# Editing a minibinder against a DUF1993 family protein

The target is a DUF1993 family protein from Celeribacter.

Target sequence: MTEFATATLATFRHYLAQIDRLVIRIAGEPQSARLFSLKVSPDGFDVAQQLGIALNFAARAVYPVVGRELPAWPETFPEEVLRSFGAQISEALATVAPADFADAPVSHVAGFAELEQPPADYMIRFALPNMMFHFAMAYAALRADGVDIGKSDFDGLHAYPSGFAFDD

Starting binder, 79 residues in three helices: SDYYYNLLAESLVQVGVGVSLEIPGITEKQAEDLFKDLFESQGLDPKSEKGKKFVDEFKEEYKNAKDNKDKYDKYFFDS

The two are predicted to dock like this:
């Protein structure tokens, strides 16, 4: 549990930082308002909302497992809200110790389904994929528009020294 | 461990399929490349023996999901 807790905390904090870097990158563009409004498809969420939902899932991943109350969620995600909401979650995760992880199943609602999952299954099979999905949708919308971003703007791995991988 | 590797890799297949289903006009090759990029984003090697198995799983799951899109995508991802 301690090794798992350490790795998962690091993963969620890493992607919070990557999302924040993307927000800063978009905000620095001449057409930032338009870029935040891009969508992969007309029926989907725009970039701002996708990033806000991704940030939300980082909190939804960790807080229930460590017995913390989920905060009220912003309904809209202008740049300043994305920055402050992301910073709030990142700072909160920095205070989590691996020993804070509970073993009890997490009860939650996904769409109309009431679910109960062991912590590892909840965090990795539910929360992480949801965060990644929404972050990837924001990334894809920007790429489709021709914004000059690449793999490192999503994953940050080009900046990692060798040996940071979580697998063999 | 293999347990956590497989749990993560399976989750990435789900993400790759979901994202690919949402991108209008994406080809199967583009979807595969997107998945490989996603796999690499987590420090996993799609060219490794283990990774190739998950690339194959992605390709099969994506083909199946295209035929059953409404059933598949609404269950995977929340907002």

The target's site is mostly helical. It includes nonpolar residues such as Ile124, Phe126, Pro129, Met132, Phe133 and Met137, alongside polar Tyr15, Asn130 and His134 and charged Arg60, Arg125 and Lys151.

All structures and outcomes here are computed predictions, not laboratory measurements. Each round edits the parent sequence, the best binder so far.

## Round 1: glutamate 22 to isoleucine

What does a branched hydrocarbon do at this helix 1 position?

Result: Predicted affinity falls sharply. The binder's Glu22 lies against the target's Phe133 and Met137. Isoleucine might seem to suit those nonpolar neighbours, but the variant has no reliable docking arrangement, leaving the cause unclear. The edit is dropped.

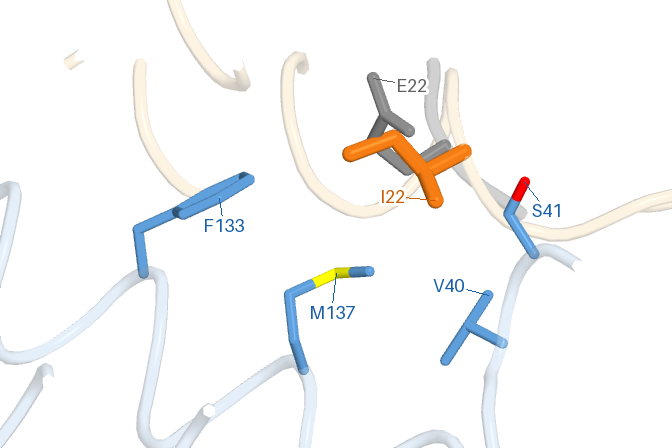
Glutamate 22 to isoleucine near the target's Phe133 and Met137, with the old side chain gray, the new one orange and target residues blue. Each close-up shows one of several predicted models, with close polar atoms joined by dashes; the text follows the consensus of the predictions, so the two can differ.

## Round 2: leucine 7 to methionine, lysine 74 to glutamate

How does a flexible side chain in helix 1 combine with a charge reversal in helix 3?

Result: The pair is predicted to strengthen binding and becomes the parent sequence. Leu7 touches the target's Ile124 and Arg125, whereas Met7 touches only Ile124. Position 74 has no lasting contact either way. The binder's Ser79 gains contact with target Ile53, while Ser11 loses a hydrogen bond. These changes neither explain the gain nor single out an edit.

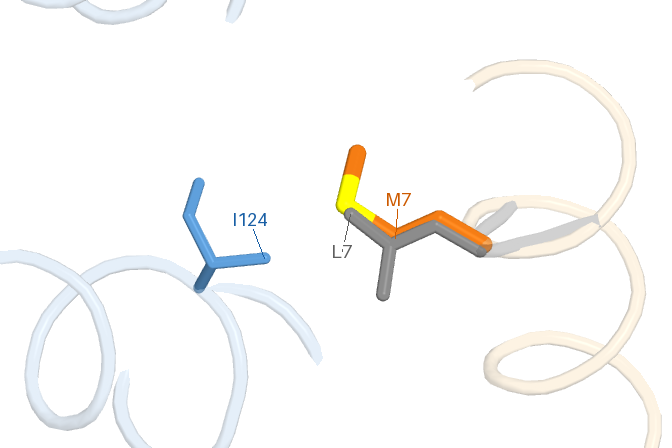
Leucine 7 to methionine beside target Ile124, with the old binder overlaid on the new pose.

## Round 3: tyrosine 5 to valine, valine 15 to glutamate

What follows from shrinking one helix 1 residue and charging another?

Result: Computed binding goes down steeply, and no dependable pose emerges. Tyr5 has no stable contact in the parent, but Val15 rests on the target's Met132 and Phe133. Burying a carboxylate there is probably costly, although the paired edits prevent firm blame. Neither is kept.

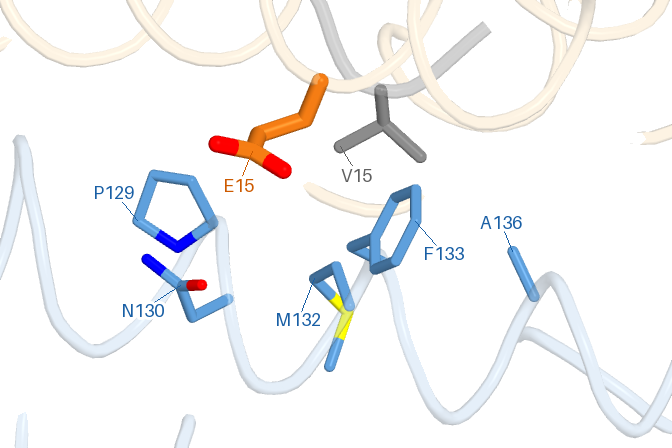
Valine 15 to glutamate among target Pro129, Met132 and Phe133.

## Round 4: glutamate 40 to aspartate

Does the length of this helix 2 acid matter?

Result: Predicted affinity falls, so Glu40 stays. It only grazes the target's His158, and Asp40 holds no contact. The binder's Asp78 also leaves target Phe126. Aspartate's shorter reach or lower helix propensity may contribute.

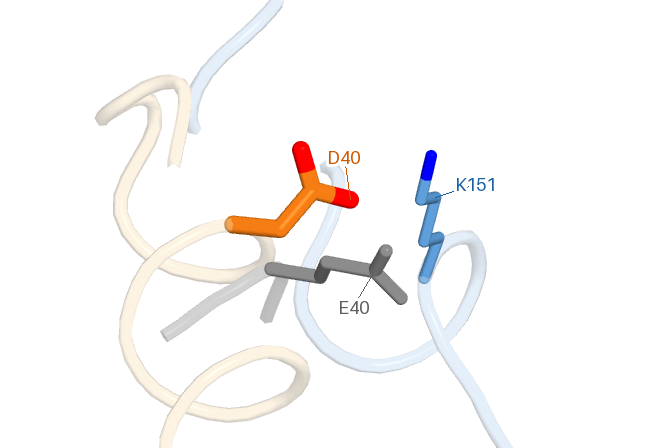
Glutamate 40 to aspartate, shown with target Lys151.

## Round 5: aspartate 78 to alanine

What happens when this tail residue is trimmed to a methyl group?

Result: Computed binding is essentially unchanged, and the parent stands. Asp78 forms a salt bridge with the target's Arg60, hydrogen-bonds to Gly111's backbone and touches Phe57 and Phe126. Its own backbone bonds to target Asn130 and His134. Alanine retains only those last bonds and the Phe126 contact, while small contacts appear elsewhere. The salt bridge therefore seems dispensable.

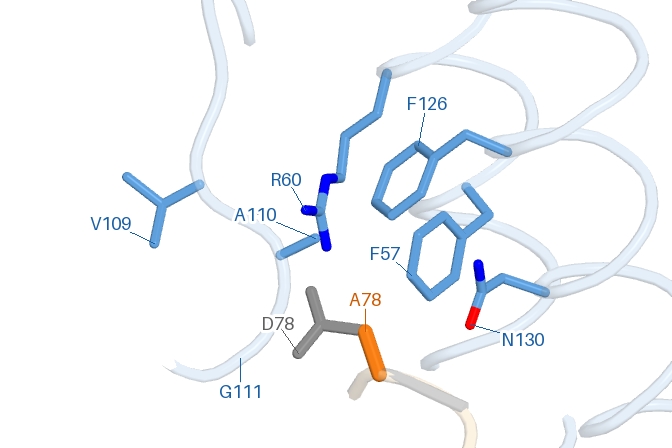
Aspartate 78 to alanine near target Arg60, Phe126 and Asn130.

## Round 6: aspartate 78 to asparagine

How does an amide of similar size compare?

Result: This edit is predicted to weaken binding and is discarded. The pose moves, leaving Asn78 touching only the target's Gly111. Since alanine also lacks the charge, the likelier cost is losing the backbone bonds to target Asn130 and His134, which alanine preserves.

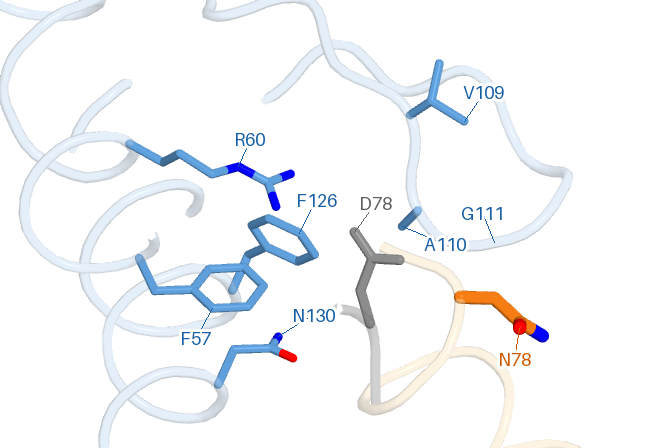
Aspartate 78 to asparagine near target Arg60, Gly111 and Asn130.

## Round 7: serine 1 to alanine, aspartate 78 to lysine

What comes of editing both ends of the binder?

Result: Predicted affinity falls a long way, and both edits are dropped. Ala1 loses serine's faint contact with the target's Asp167. In a shifted pose, Lys78 merely brushes target Gly111, and the backbone bonds again disappear. Repulsion from target Arg60 may add to the cost, though lysine is not tested alone.

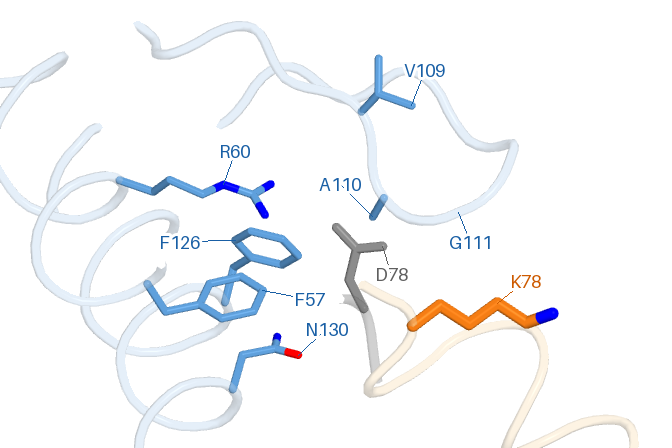
Aspartate 78 to lysine near target Arg60, Gly111 and Phe126.

## Round 8: tyrosine 4 to asparagine, aspartate 37 to asparagine

What is the effect of an amide in each of the first two helices?

Result: Computed binding goes down markedly, leaving the parent in place. Tyr4 has no persistent contact here, and Asn4 only skims the target's Phe166 and Asp168. Asn37 gives up aspartate's salt bridge to target Arg143. That loss is a plausible cause, but either edit could matter.

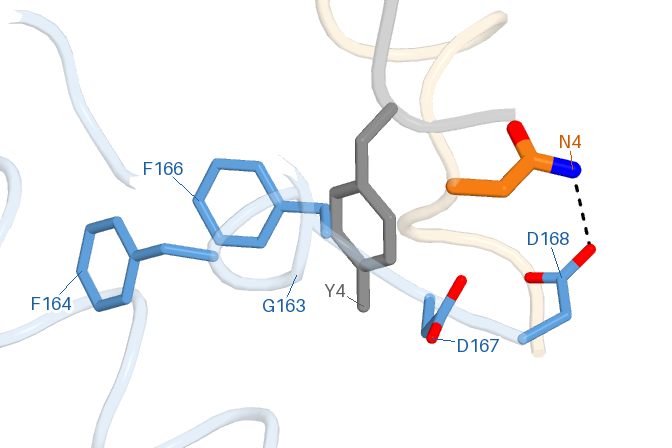
Tyrosine 4 to asparagine near target Phe166 and Asp168.

## Round 9: glutamate 40 to tyrosine, phenylalanine 77 to leucine

How does the binder respond to gaining a ring in helix 2 and losing one in helix 3?

Result: Predicted affinity falls, and neither edit is retained. Tyr40 loses the slight contact with target His158. Phe77 lies on the target's Pro129, Asn130 and Phe133, whereas Leu77 moves to Ala110 and Phe126. Its backbone bonds to target Asn130 and His134, as Asp78's does in the parent, suggesting that the tail slips along the site.

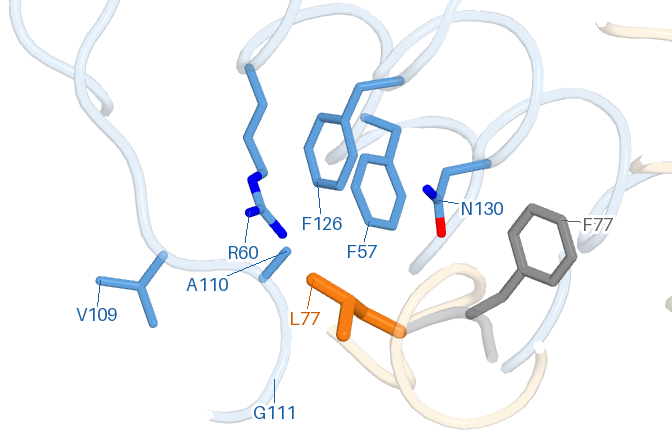
Phenylalanine 77 to leucine near target Ala110, Phe126 and Asn130, with the old binder overlaid on the new pose.

## Round 10: glutamine 42 to leucine

What happens when a helix 2 amide becomes a hydrocarbon?

Result: Predicted affinity rises substantially, giving a new parent sequence. Gln42 hydrogen-bonds to the target's Tyr15 and Gln18. Leu42 forgoes those bonds, stays against Tyr15 and adds Met132. The pose adjusts, bringing the binder's Met7 to target Asp121 and Leu8 to target Ile124. Covering nonpolar surface here apparently outweighs the hydrogen bonds.

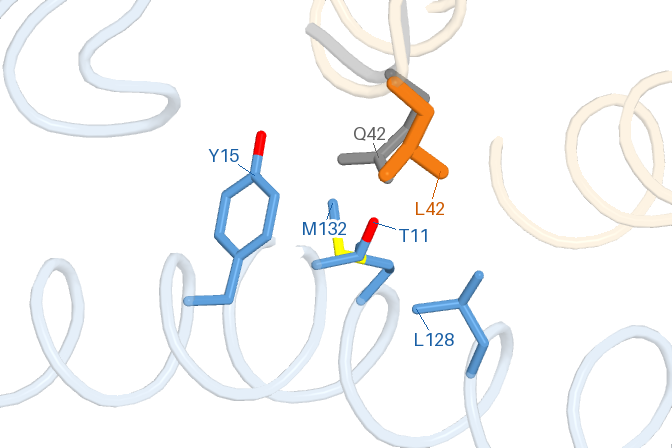
Glutamine 42 to leucine beside target Tyr15 and Met132, with the old binder overlaid on the new pose.

## Round 11: glutamate 22 to valine, phenylalanine 77 to tyrosine

How do a small branched residue and an added hydroxyl fare together?

Result: The pair is predicted to weaken binding greatly and is set aside. Val22 keeps glutamate's contact with the target's Met137 and adds Val40. Tyr77, however, loses phenylalanine's hold on target Pro129, Asn130 and Phe133. The hydroxyl may fit poorly, but round 1 makes a branched residue at position 22 equally suspect.

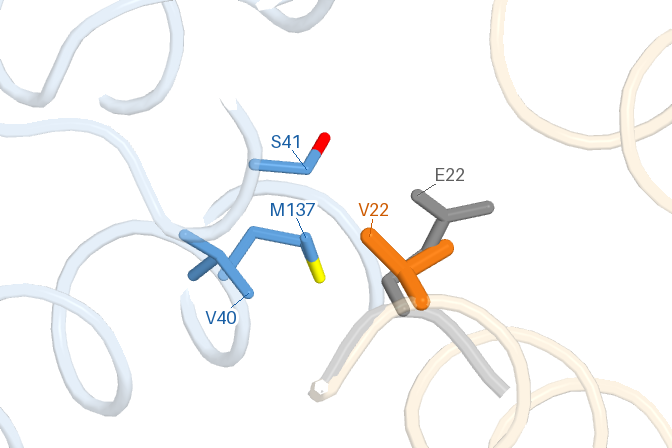
Glutamate 22 to valine near target Val40, Ser41 and Met137.

## Round 12: tyrosine 4 to glutamine, leucine 42 to valine

What do smaller side chains do at these positions?

Result: Computed binding goes down heavily, so the parent remains. Tyr4 now rests on the target's Phe4, while Gln4 only grazes Ala165 and Phe166. Val42 keeps target Tyr15 but exchanges Met132 for Tyr160. Valine may be too short to reach Met132, though the lost ring could also contribute.

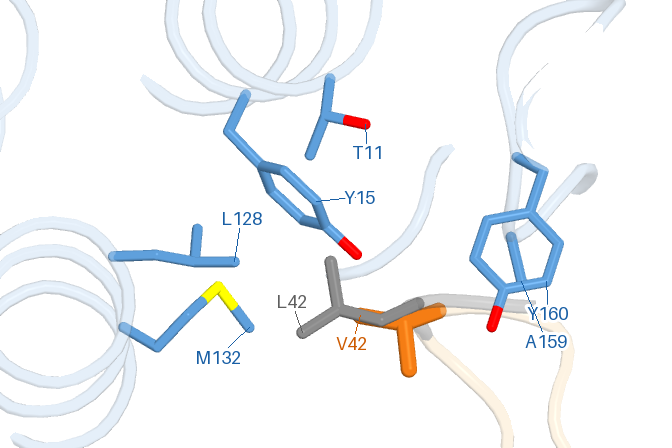
Leucine 42 to valine among target Tyr15, Met132 and Tyr160.

## Round 13: glutamine 14 to lysine, tyrosine 75 to phenylalanine

What follows from adding a charge to helix 1 and removing a hydroxyl from helix 3?

Result: Predicted affinity rises, and both edits enter the parent sequence. Neither Gln14 nor Lys14 holds a contact. Unlike Tyr75, Phe75 settles on the target's Phe126, Pro129 and Asn130, and the binder's Phe76 gains target Asn130, Phe133 and His134. Easier burial without the hydroxyl is a reasonable explanation, but lysine's share is unknown.

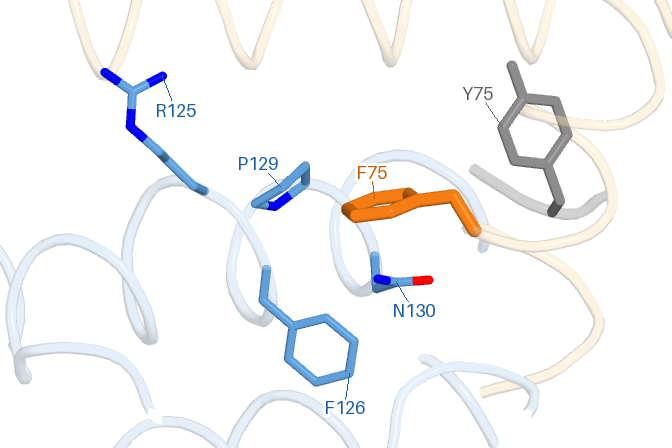
Tyrosine 75 to phenylalanine beside target Phe126, Pro129 and Asn130.

## Round 14: phenylalanine 75 to methionine

How does a flexible nonpolar chain compare with the ring?

Result: Computed binding goes down, so Phe75 stays. Met75 sustains none of the ring's contacts with target Phe126, Pro129 and Asn130, and the binder's Phe76 loses its backbone bond to target His134. A flat ring seems to matter beyond hydrophobicity alone.

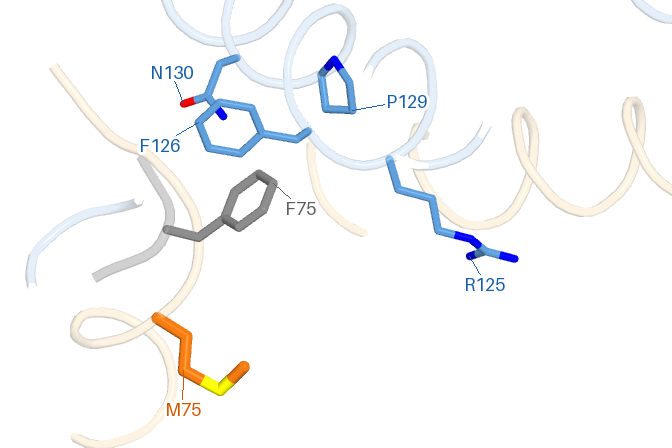
Phenylalanine 75 to methionine near target Phe126, Pro129 and Asn130.

## Round 15: glutamate 10 to phenylalanine, glycine 18 to alanine

What does more nonpolar bulk do along helix 1?

Result: These edits are predicted to weaken binding and are not kept. Ala18 turns glycine's glancing contact with target Phe133 into a fuller one. Phe10 loses glutamate's salt bridge to target Arg125 and finds no replacement. The lost bridge, or crowding by alanine, may be responsible.

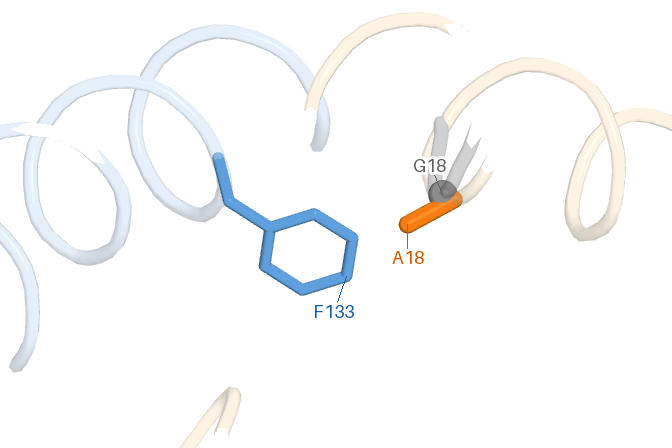
Glycine 18 to alanine beside target Phe133.

## The best design

The round 13 design is best overall, with a confidently modelled interface and far stronger predicted binding than the start. It carries Met7, Lys14, Leu42, Glu74 and Phe75.

Final sequence: SDYYYNMLAESLVKVGVGVSLEIPGITEKQAEDLFKDLFESLGLDPKSEKGKKFVDEFKEEYKNAKDNKDKYDEFFFDS

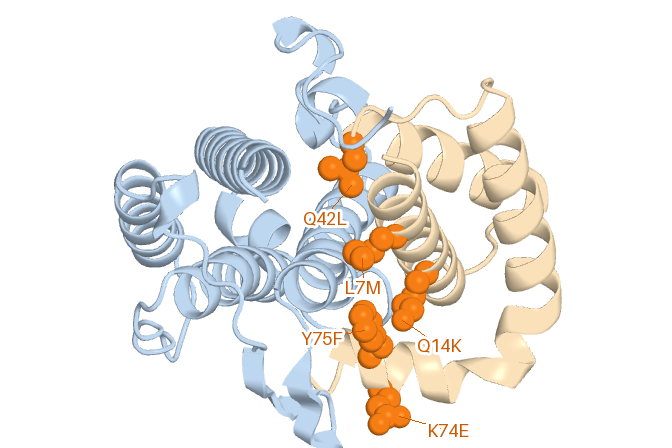
The final complex, with the target pale blue, the binder pale orange and side chains that differ from the start as orange spheres.

## What the target wants

The predictions favor nonpolar coverage of the target's helical surface. The clearest single-edit evidence supports binder Leu42 over glutamine, against target Tyr15 and Met132, and binder Phe75 over methionine, against target Phe126 and Pro129. The binder's Phe76 and Phe77 add rings around target Phe133. Along helix 1, Tyr4, Met7, Leu8, Val15 and Val19 supply further packing.

Binder acids meet the target's positive charges: Glu10 pairs with Arg125, and Asp37 and Glu40 with Lys151 in the final model. Position 78 tolerates aspartate or alanine in the context tested.

The predictions disfavor isoleucine at binder position 22, aspartate at 40 and asparagine at 78. Paired edits also suggest avoiding an acid at 15, valine at 22 or 42, lysine at 78, and replacement of Tyr4 or Phe77.